Binder design against an Aeromonas enteropelogenes peptidoglycan-binding protein

A lone phenylalanine is the only aromatic residue in the largely helical site studied here, on a peptidoglycan-binding protein from Aeromonas enteropelogenes (possibly one domain of it). The binder is a 63-residue minibinder with two helices. All structures and binding changes come from a computer model that judges predicted interfaces, and none is measured.

Target: MKTCNRCPAVSSGAGRLSIKALRSRMGAMLFDGPMNREQSNCVGGVILAASIARQEGADVPLSHISYVLATIYHETARTMRPIEEYGKGKGRPYGEPDPETGQAYYGRGYVQLTWRENYARASRECWDRNLAKGETNFELSPELMLTPFYAAQAALIGMSQGWFTGKSLGDYDIQGGGYDYVGARHIINGSDRDEMIAGIARTIEQALRLATGQGIQRPTLSVGSRGGDVVELQMALGLPHDGVFGSQTKNALAEFQKANGLANDGVCGKNTWAVIDSEVYGL

Starting binder: EFFKKKKLEDLIELIKEIIEDRLDDDDDDDDDDVIEFFEPIIEFVLFKIKNNGIKDDDDDDED

The predicted pose of the binder on its target:
């Protein structure tokens, strides 16, 4: 319903995105509860980076966004903070102060941007996209890559352009639809943890589909159910979110169902999830 | 010009959603984190508003 007569439908990414739905689902499935500030900054930063890129004409499907976030989740040890490389490049060629700038170009940000050339590249990309003025220069002030906004831009653009290994997000698009999440590990590294990161990316893609109004399949939940879907339900009901569907969850769900004109059987099925999406997430 | 205005409105709405998501932040020592996150976003928004419908290479800052 968010289509304008002169714009493509939601497929262009111009439709609304519910940040609350995205954070709630990601929080429940990946963090066993609400996301903290740093995690929220990262998600917001990457979503913003993707939206800006799309408005400049880039093809940024949900699979690319999902994989960037999954990569950051792994590379930051789930903190999703822009971080400095431990040891600050000591003993590494990229860690030697550059004789022209006096700066060392060790790993910083969401995906550990290294080497003077990449810091210069990040500066040029931000200038070319009007994301920063010319005096914002990561080559001269590499610590700015610890800024969530810039770190998110560098992560998305760098992975889209193959800065790290020569492989790009677009290289893993599957002809006919879908995305090779397992193969995409080569964008940043070899194949270590490729299946695990792929699973995280698929979870994030589900959250993004929910948040963009595309809907997702969720299981029916009842007393005895356990796991991330229960955490999401409990968060939506304002309950303690231990991921175990007990009598407190059943009773709160029945009250929610009654208040919303549903059968108040304390069983969270398809109709109850649809009401949660509309009433709690605004979808 | 309609597409430029519509694109800007969509982007501002997304930024509004992100900001509203962070408005629950209380007064504590993470003010630096809030400034660090929001300051470049605000600068970007102000730049886009200033240049809406104007050529980008005309950066005449006369005021």
């Amino acid at each position: 319903m968010k289509t304008c007569n002169r714009c493509p439908a939601v497929s262009s990414g111009a439709g609304r995105l519910s940040i609350k739905a995205l954070r709630s689902r990601m929080g429940a499935m990946l963090f066993d509860g609400p996301m903290n500030r740093e995690q929220s900054n990262c998600v917001g930063g990457v979503i913003l980076a993707a939206s800006i890129a799309r408005q400049e004409g880039a093809d940024v499907p949900l699979s690319h966004i999902s994989y960037v976030l999954a990569t950051i989740y792994h590379e930051t040890a789930r903190t999703m903070r822009p971080i400095e490389e431990y040891g600050k490049g000591k003993g590494r060629p990229y860690g030697e102060p550059d004789p022209e700038t006096g700066q060392a170009y060790y790993g910083r940000g969401y995906v550990q941007l290294t080497w003077r050339e990449n810091y210069a590249r990040a500066s040029r990309e931000c200038w070319d996209r009007n994301l920063a003025k010319g005096e914002t220069n990561f080559e001269l002030s590499p610590e700015l890559m610890l800024t969530p906004f810039y770190a998110a831009q560098a992560a998305l653009i760098g992975m889209s352009q193959g800065w790290f290994t020569g492989k790009s997000l677009g290289d893993y698009d599957i002809q006919g639809g879908g995305y090779d999440y397992v193969g995409a590990r080569h964008i940043i590294n070899g194949s270590d943890r490729d299946e695990m990161i792929a699973g995280i990316a698929r979870t994030i893609e589900q959250a993004l589909r929910l948040a963009t109004g595309q809907g997702i399949q969720r299981p029916t939940l009842s007393v005895g159910s356990r796991g991330g879907d229960v955490v999401e339900l409990q968060m939506a009901l304002g309950l303690p979110h231990d991921g175990v569907f007990g009598s407190q969850t059943k009773n709160a769900l029945a009250e929610f169902q009654k208040a919303n004109g549903l059968a108040n059987d304390g069983v969270c099925g398809k109709n109850t999830w649809a009401v949660i999406d509309s009433e709690v997430y605004g979808l | 010009e309609f597409f430029k205005k519509k694109k800007l409105e969509d982007l501002i709405e997304l930024i509004k959603e992100i900001i509203e998501d962070r408005l629950d932040d209380d007064d504590d020592d993470d003010d630096d984190d809030v400034i660090e996150f929001f300051e470049p976003i605000i600068e970007f928004v102000l730049f886009k508003i200033k240049n809406n419908g104007i050529k980008d290479d005309d950066d005449d800052d006369e005021d």

Each design makes substitutions in the incumbent, the best binder so far, and is compared with it.

1. What follows from R22->I with P40->A? In the binder's first helix, R22 hydrogen-bonds to target N41 and lies against the like-charged target R37; in the second, P40 rests on target F149. Result: A large predicted loss, and the incumbent stays. The model finds no reliable pose, so either substitution, or both, could be responsible.

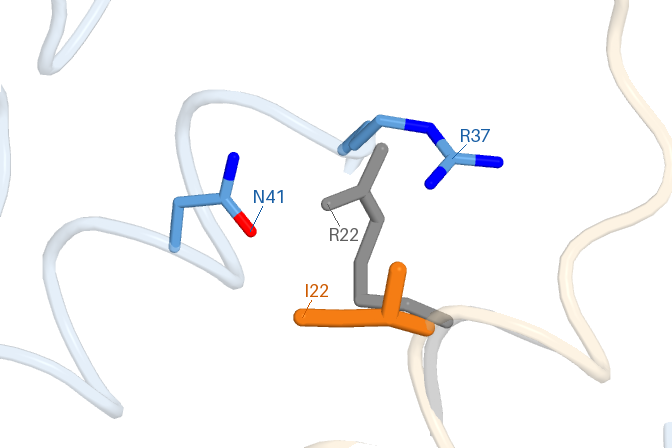
R22->I near target R37 and N41, with the old side chain gray, the new one orange and target residues blue. The close-ups each come from a single predicted structure, whose polar contacts are dashed; only those that persist from model to model count as bonds in the text.

2. How does L11->N with E36->R fare? Binder L11, in the first helix, contacts target I52 and Q55, while E36, in the second, grazes target L146, T147 and P148. Result: Predicted affinity falls, and the pair is dropped. The pose is uncertain. A polar amide may suit target I52 poorly, though the arginine could also contribute.

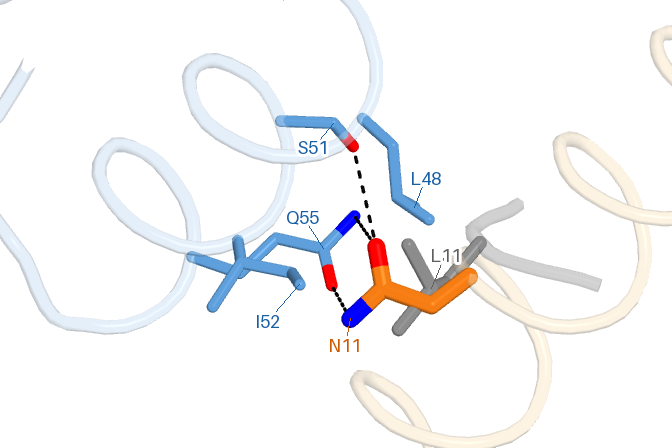
L11->N with target L48, S51, I52 and Q55.

3. What about K7->S with L11->F? Binder K7, in the opening loop, lies against target Q55 and hydrogen-bonds to it through its own backbone; L11 touches target I52 and Q55. Result: This design is inferior by the score and is set aside. With no dependable pose, crowding by the ring and lost lysine packing are both only possibilities.

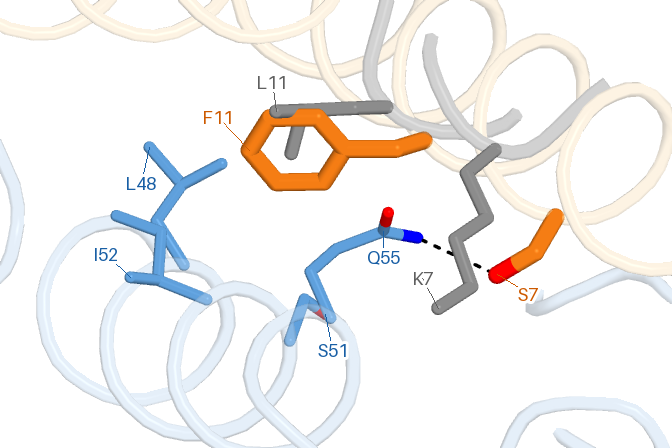
K7->S and L11->F with target L48, S51, I52 and Q55.

4. What happens with K6->F and F37->V? Binder K6, in the loop, has no lasting target contact, whereas F37, in the second helix, rests on target N41 and P148. Result: The pair is predicted to diminish binding and is not kept. The binder cannot be placed with confidence. Valine may be too short to replace the ring, but its effect is not isolated.

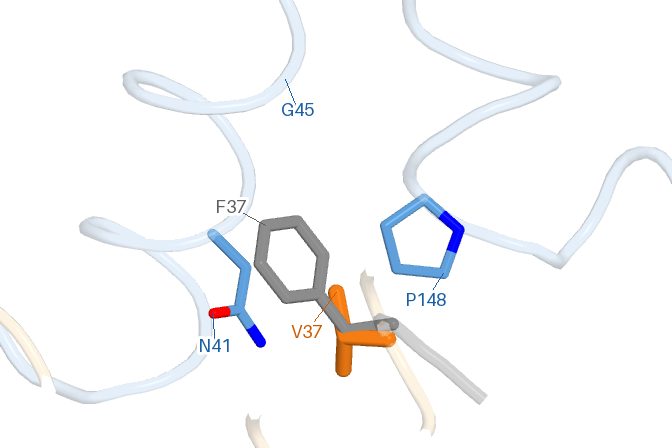
F37->V with target N41, G45 and P148.

5. Does the charge reversal E36->K matter? This second-helix glutamate only brushes target L146, T147 and P148. Result: Predicted affinity is essentially unchanged, and the incumbent stands. Binder K36 just grazes target T147, which suggests a position too peripheral for charge to count much.

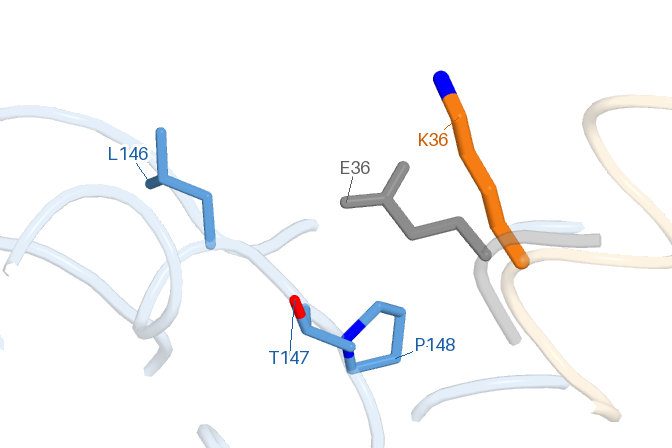
E36->K with target L146, T147 and P148.

6. How do L11->M and K48->R compare? Binder L11 contacts target I52 and Q55, and K48, in the second helix, forms a salt bridge with target E56. Result: The score is about level, so neither is adopted. Binder M11 keeps leucine's partners and adds target S51. Binder R48 retains the bridge and hydrogen-bonds to the backbone of target R129, and binder P40 picks up target T147. Both substitutions probably preserve the chemistry that matters, and the added contacts bring no evident gain.

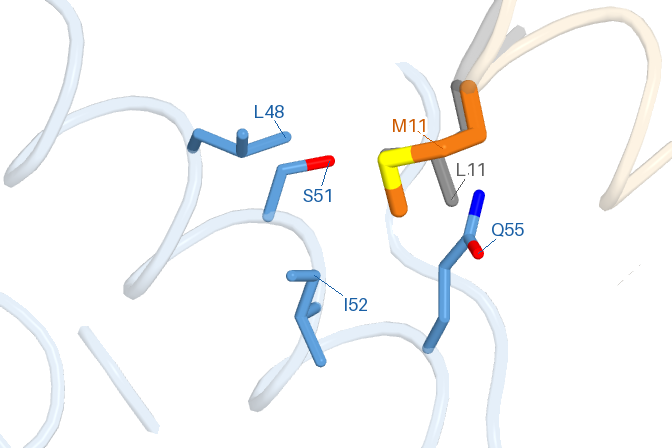
L11->M with target L48, S51, I52 and Q55.

7. What does D28->G do? Binder D28, in the acidic loop between the helices, makes only glancing contact with target R37. Result: Predicted binding holds steady, and the incumbent remains. Glycine has no lasting target contact, so the aspartate was probably contributing little.

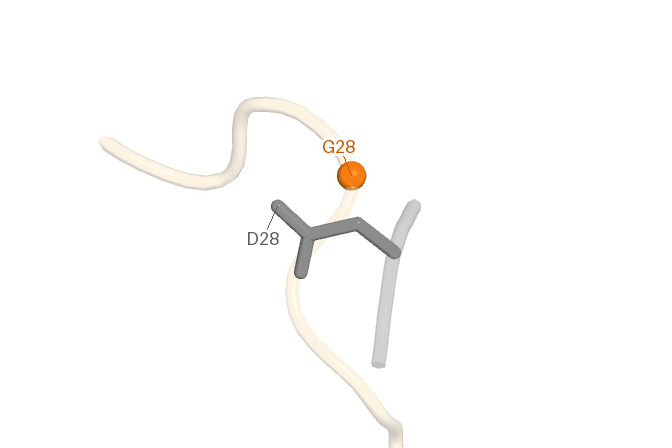
D28->G, with the old binder overlaid on the new pose and no target residue near enough to draw.

8. What is the effect of R22->D? Binder R22 still hydrogen-bonds to target N41 and sits against target R37. Result: Predicted affinity rises, giving a new incumbent. Binder D22 makes no steady contact here, but binder L11 gains target S51, and the backbone of binder I18 hydrogen-bonds to target R23. An acid plausibly suits the target's arginines better than another positive charge. Isoleucine also removed that charge in design 1, but it offered no attraction and came with P40->A.

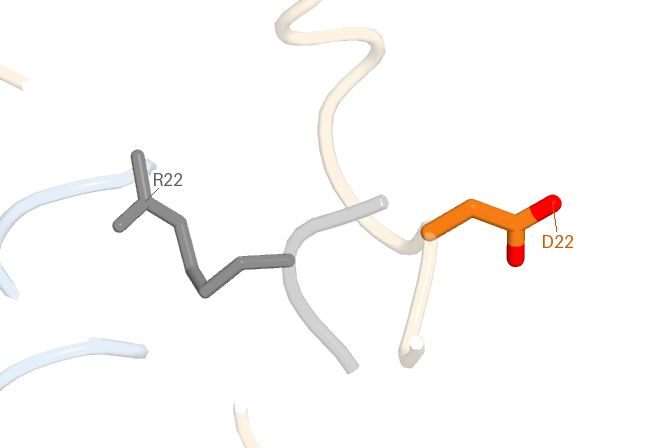
R22->D, with the old binder overlaid on the new pose and no target residue close enough to show.

9. How does K7->Y turn out? Binder K7 now lies against target Q55, with hydrogen bonds involving the backbone of each. Result: Predicted affinity is lower, and lysine is retained. Binder Y7 still touches target Q55, but the hydrogen bonds vanish and binder L11 loses target S51. The rigid ring may fit this polar spot less readily than a flexible chain.

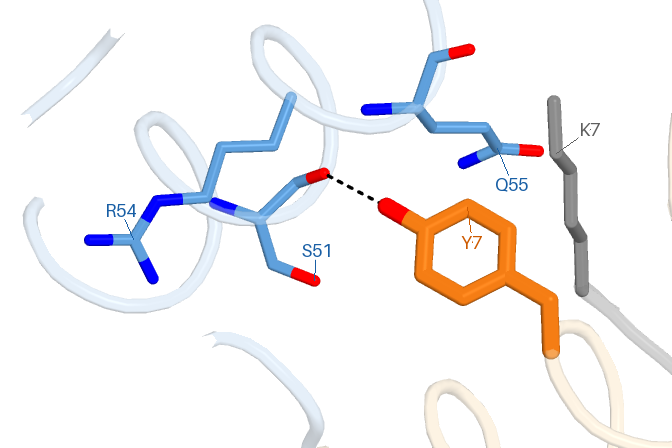
K7->Y with target S51, R54 and Q55.

10. What comes of E17->D with F44->Y? Binder E17, in the first helix, touches target S18 and I19 and hydrogen-bonds to the latter's backbone. Binder F44, in the second, sits against target I52, L131 and F149. Result: A predicted gain, and both are carried forward. Binder D17 keeps its ties to target I19. Binder Y44 holds target I52 and L131, trades F149 for Q55, E56 and R129, and hydrogen-bonds to E56. The pose shifts: binder I18 and F37 reach target L48, L11 leaves target S51, and the backbone of binder L8 bonds to target Q55 as K7 lets go. A ring with a hydroxyl seems suited to this boundary between greasy and charged surface, although the two substitutions are not separated.

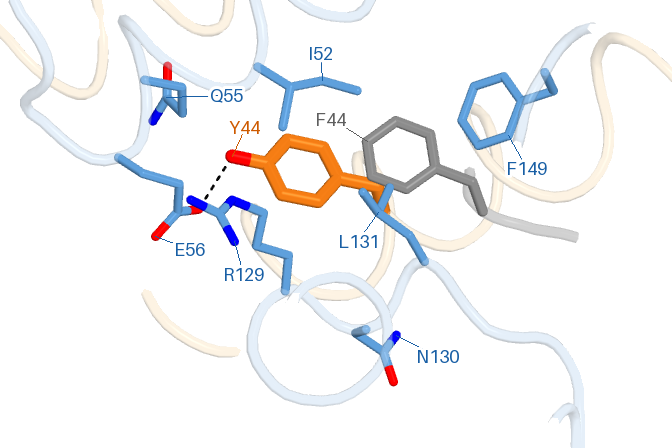
F44->Y with target I52, Q55, E56, R129, N130, L131 and F149.

11. How do L8->R and L11->V perform? In the first helix, binder L8 rests on target Q55 and bonds to it through its backbone, while L11 now only skims target L48 and S51. Result: Predicted affinity falls sharply, and the incumbent is kept. No trustworthy pose emerges. Arginine adds charge and valine favors helices less than leucine, but the cause is unresolved.

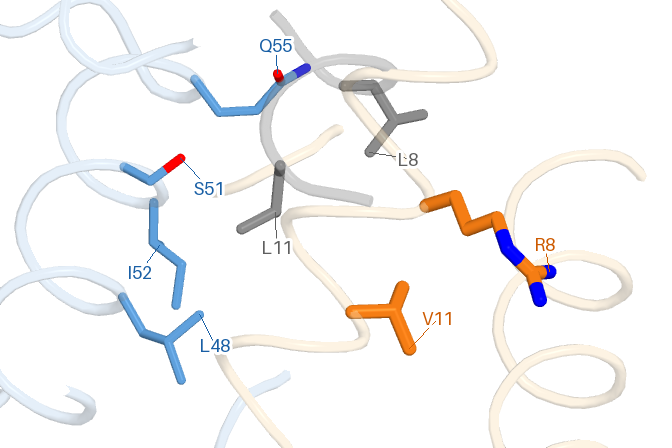
L8->R and L11->V, overlaid on the earlier design's pose, with target L48, S51, I52 and Q55.

12. What does Y44->L do? Binder Y44 spans target I52, Q55, E56, R129 and L131 and hydrogen-bonds to E56. Result: The design is far inferior by the score, so tyrosine stays. There is no reliable pose to inspect. Since phenylalanine also supported a pose, the missing ring probably matters beyond the missing hydroxyl.

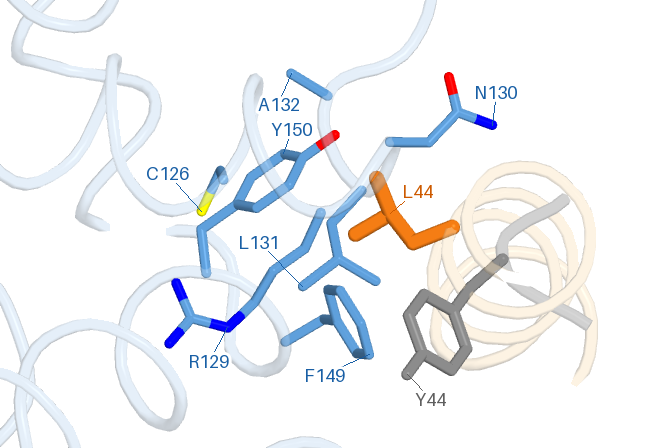
Y44->L, overlaid on the earlier design's pose, with target C126, R129, N130, L131, A132, F149 and Y150.

13. What happens when I18->F, D21->Y, E43->D and E62->D come together? In the first helix, binder I18 touches target I19 and L48, and D21 touches target I19 and K20 while bridging to R23. Binder E43, in the second helix, grazes target N130 and K133; E62, in the tail, has no steady partner. Result: The set is predicted to boost binding and becomes the incumbent. Binder F18 adds target L17, G44 and I47, Y21 lies along target I19, K20 and R23, and D43 forms a salt bridge with target K133; binder D62 stays free. As the pose shifts, binder F2 meets target G15, R16 and L17, while binder L14 loses target I47 and binder D17 loses target I19. Target G44, lacking a side chain, may leave room for a ring, but no single substitution can be credited.

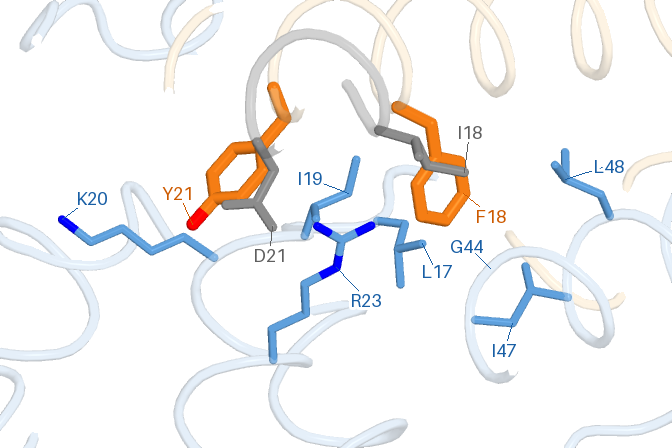
I18->F and D21->Y with target L17, I19, K20, R23, G44, I47 and L48.

14. What about F2->K, D26->S, I41->T and F47->I? In the loops, binder F2 contacts target G15, R16, L17, I47 and T212, and D26 has no lasting partner. In the second helix, binder I41 touches target L48, I52 and F149, and F47 touches target N130. Result: Predicted affinity barely moves, and the incumbent stands. Binder K2 and S26 are unengaged, T41 keeps only target I52, and I47 still meets target N130. In a shifted pose, binder F3 leaves target L62, I65 and L208, while binder F18 gains target R23 and D24 gains target M1. The contacts do not explain why so much lost packing costs so little.

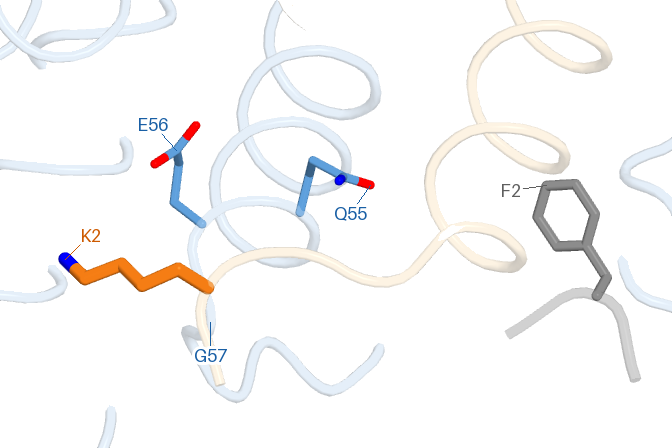
F2->K, with the old binder overlaid on the new pose, and target Q55, E56 and G57.

15. What does I15->L change? Binder I15, in the first helix, scarcely reaches target L48. Result: Predicted affinity is higher, and leucine is kept. Binder L15 settles against target L48 and binder L11 regains target I52, although F2 loses target I47 and Y44 loses packing against target Q55. Branching farther from the backbone probably improves both reach and helix formation.

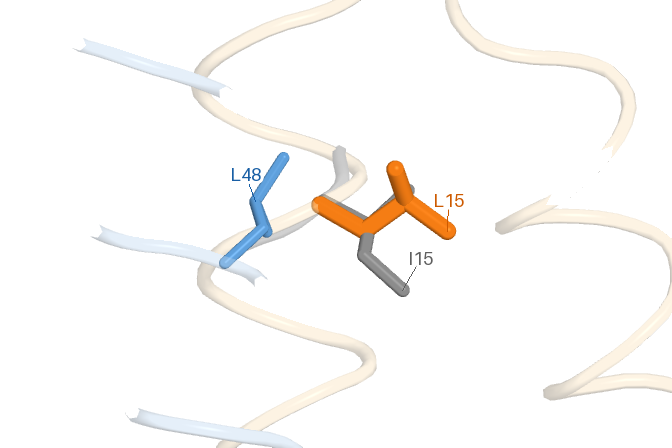
I15->L with target L48.

Design 15 is the best overall, with a confidently modelled interface and a large predicted gain over the start. It carries I15->L, E17->D, I18->F, D21->Y, R22->D, E43->D, F44->Y and E62->D.

Final binder: EFFKKKKLEDLIELLKDFIEYDLDDDDDDDDDDVIEFFEPIIDYVLFKIKNNGIKDDDDDDDD

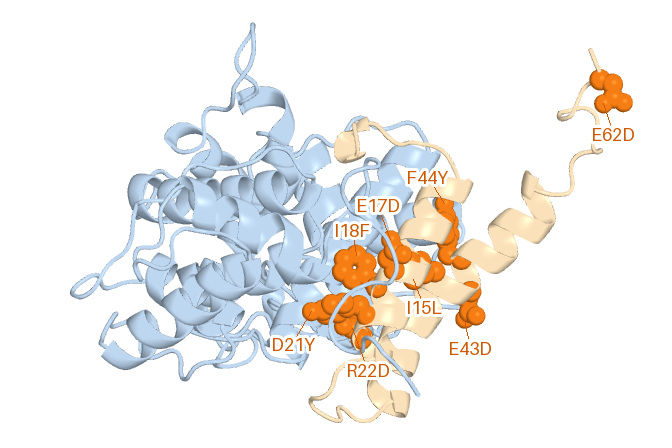
The final complex, with the target pale blue, the binder pale orange and side chains that differ from the start as orange spheres.

The predictions favor a hydrophobic center over target L48, I52 and F149, supplied by binder L11, L14, L15, F18, F37, F38, P40 and I41. The clearest single-substitution evidence supports leucine at binder position 15, aspartate at 22 and an aromatic ring at 44, where tyrosine also hydrogen-bonds to target Q55 and E56. Rings at binder 18 and 21 cover the surface around target I19, though their support comes from a group of substitutions.

At the rim, the final model pairs opposite charges: binder E13 and D17 with target R16, D22 with target R23 and R37, E39 and D43 with target K133, and K48 with target E56. Binder positions 28 and 36 tolerate the single substitutions tried. The predictions argue against arginine at binder 22, leucine at 44 and tyrosine at 7. Less certainly, since each came with another substitution, they discourage asparagine, phenylalanine or valine at 11 and valine at 37.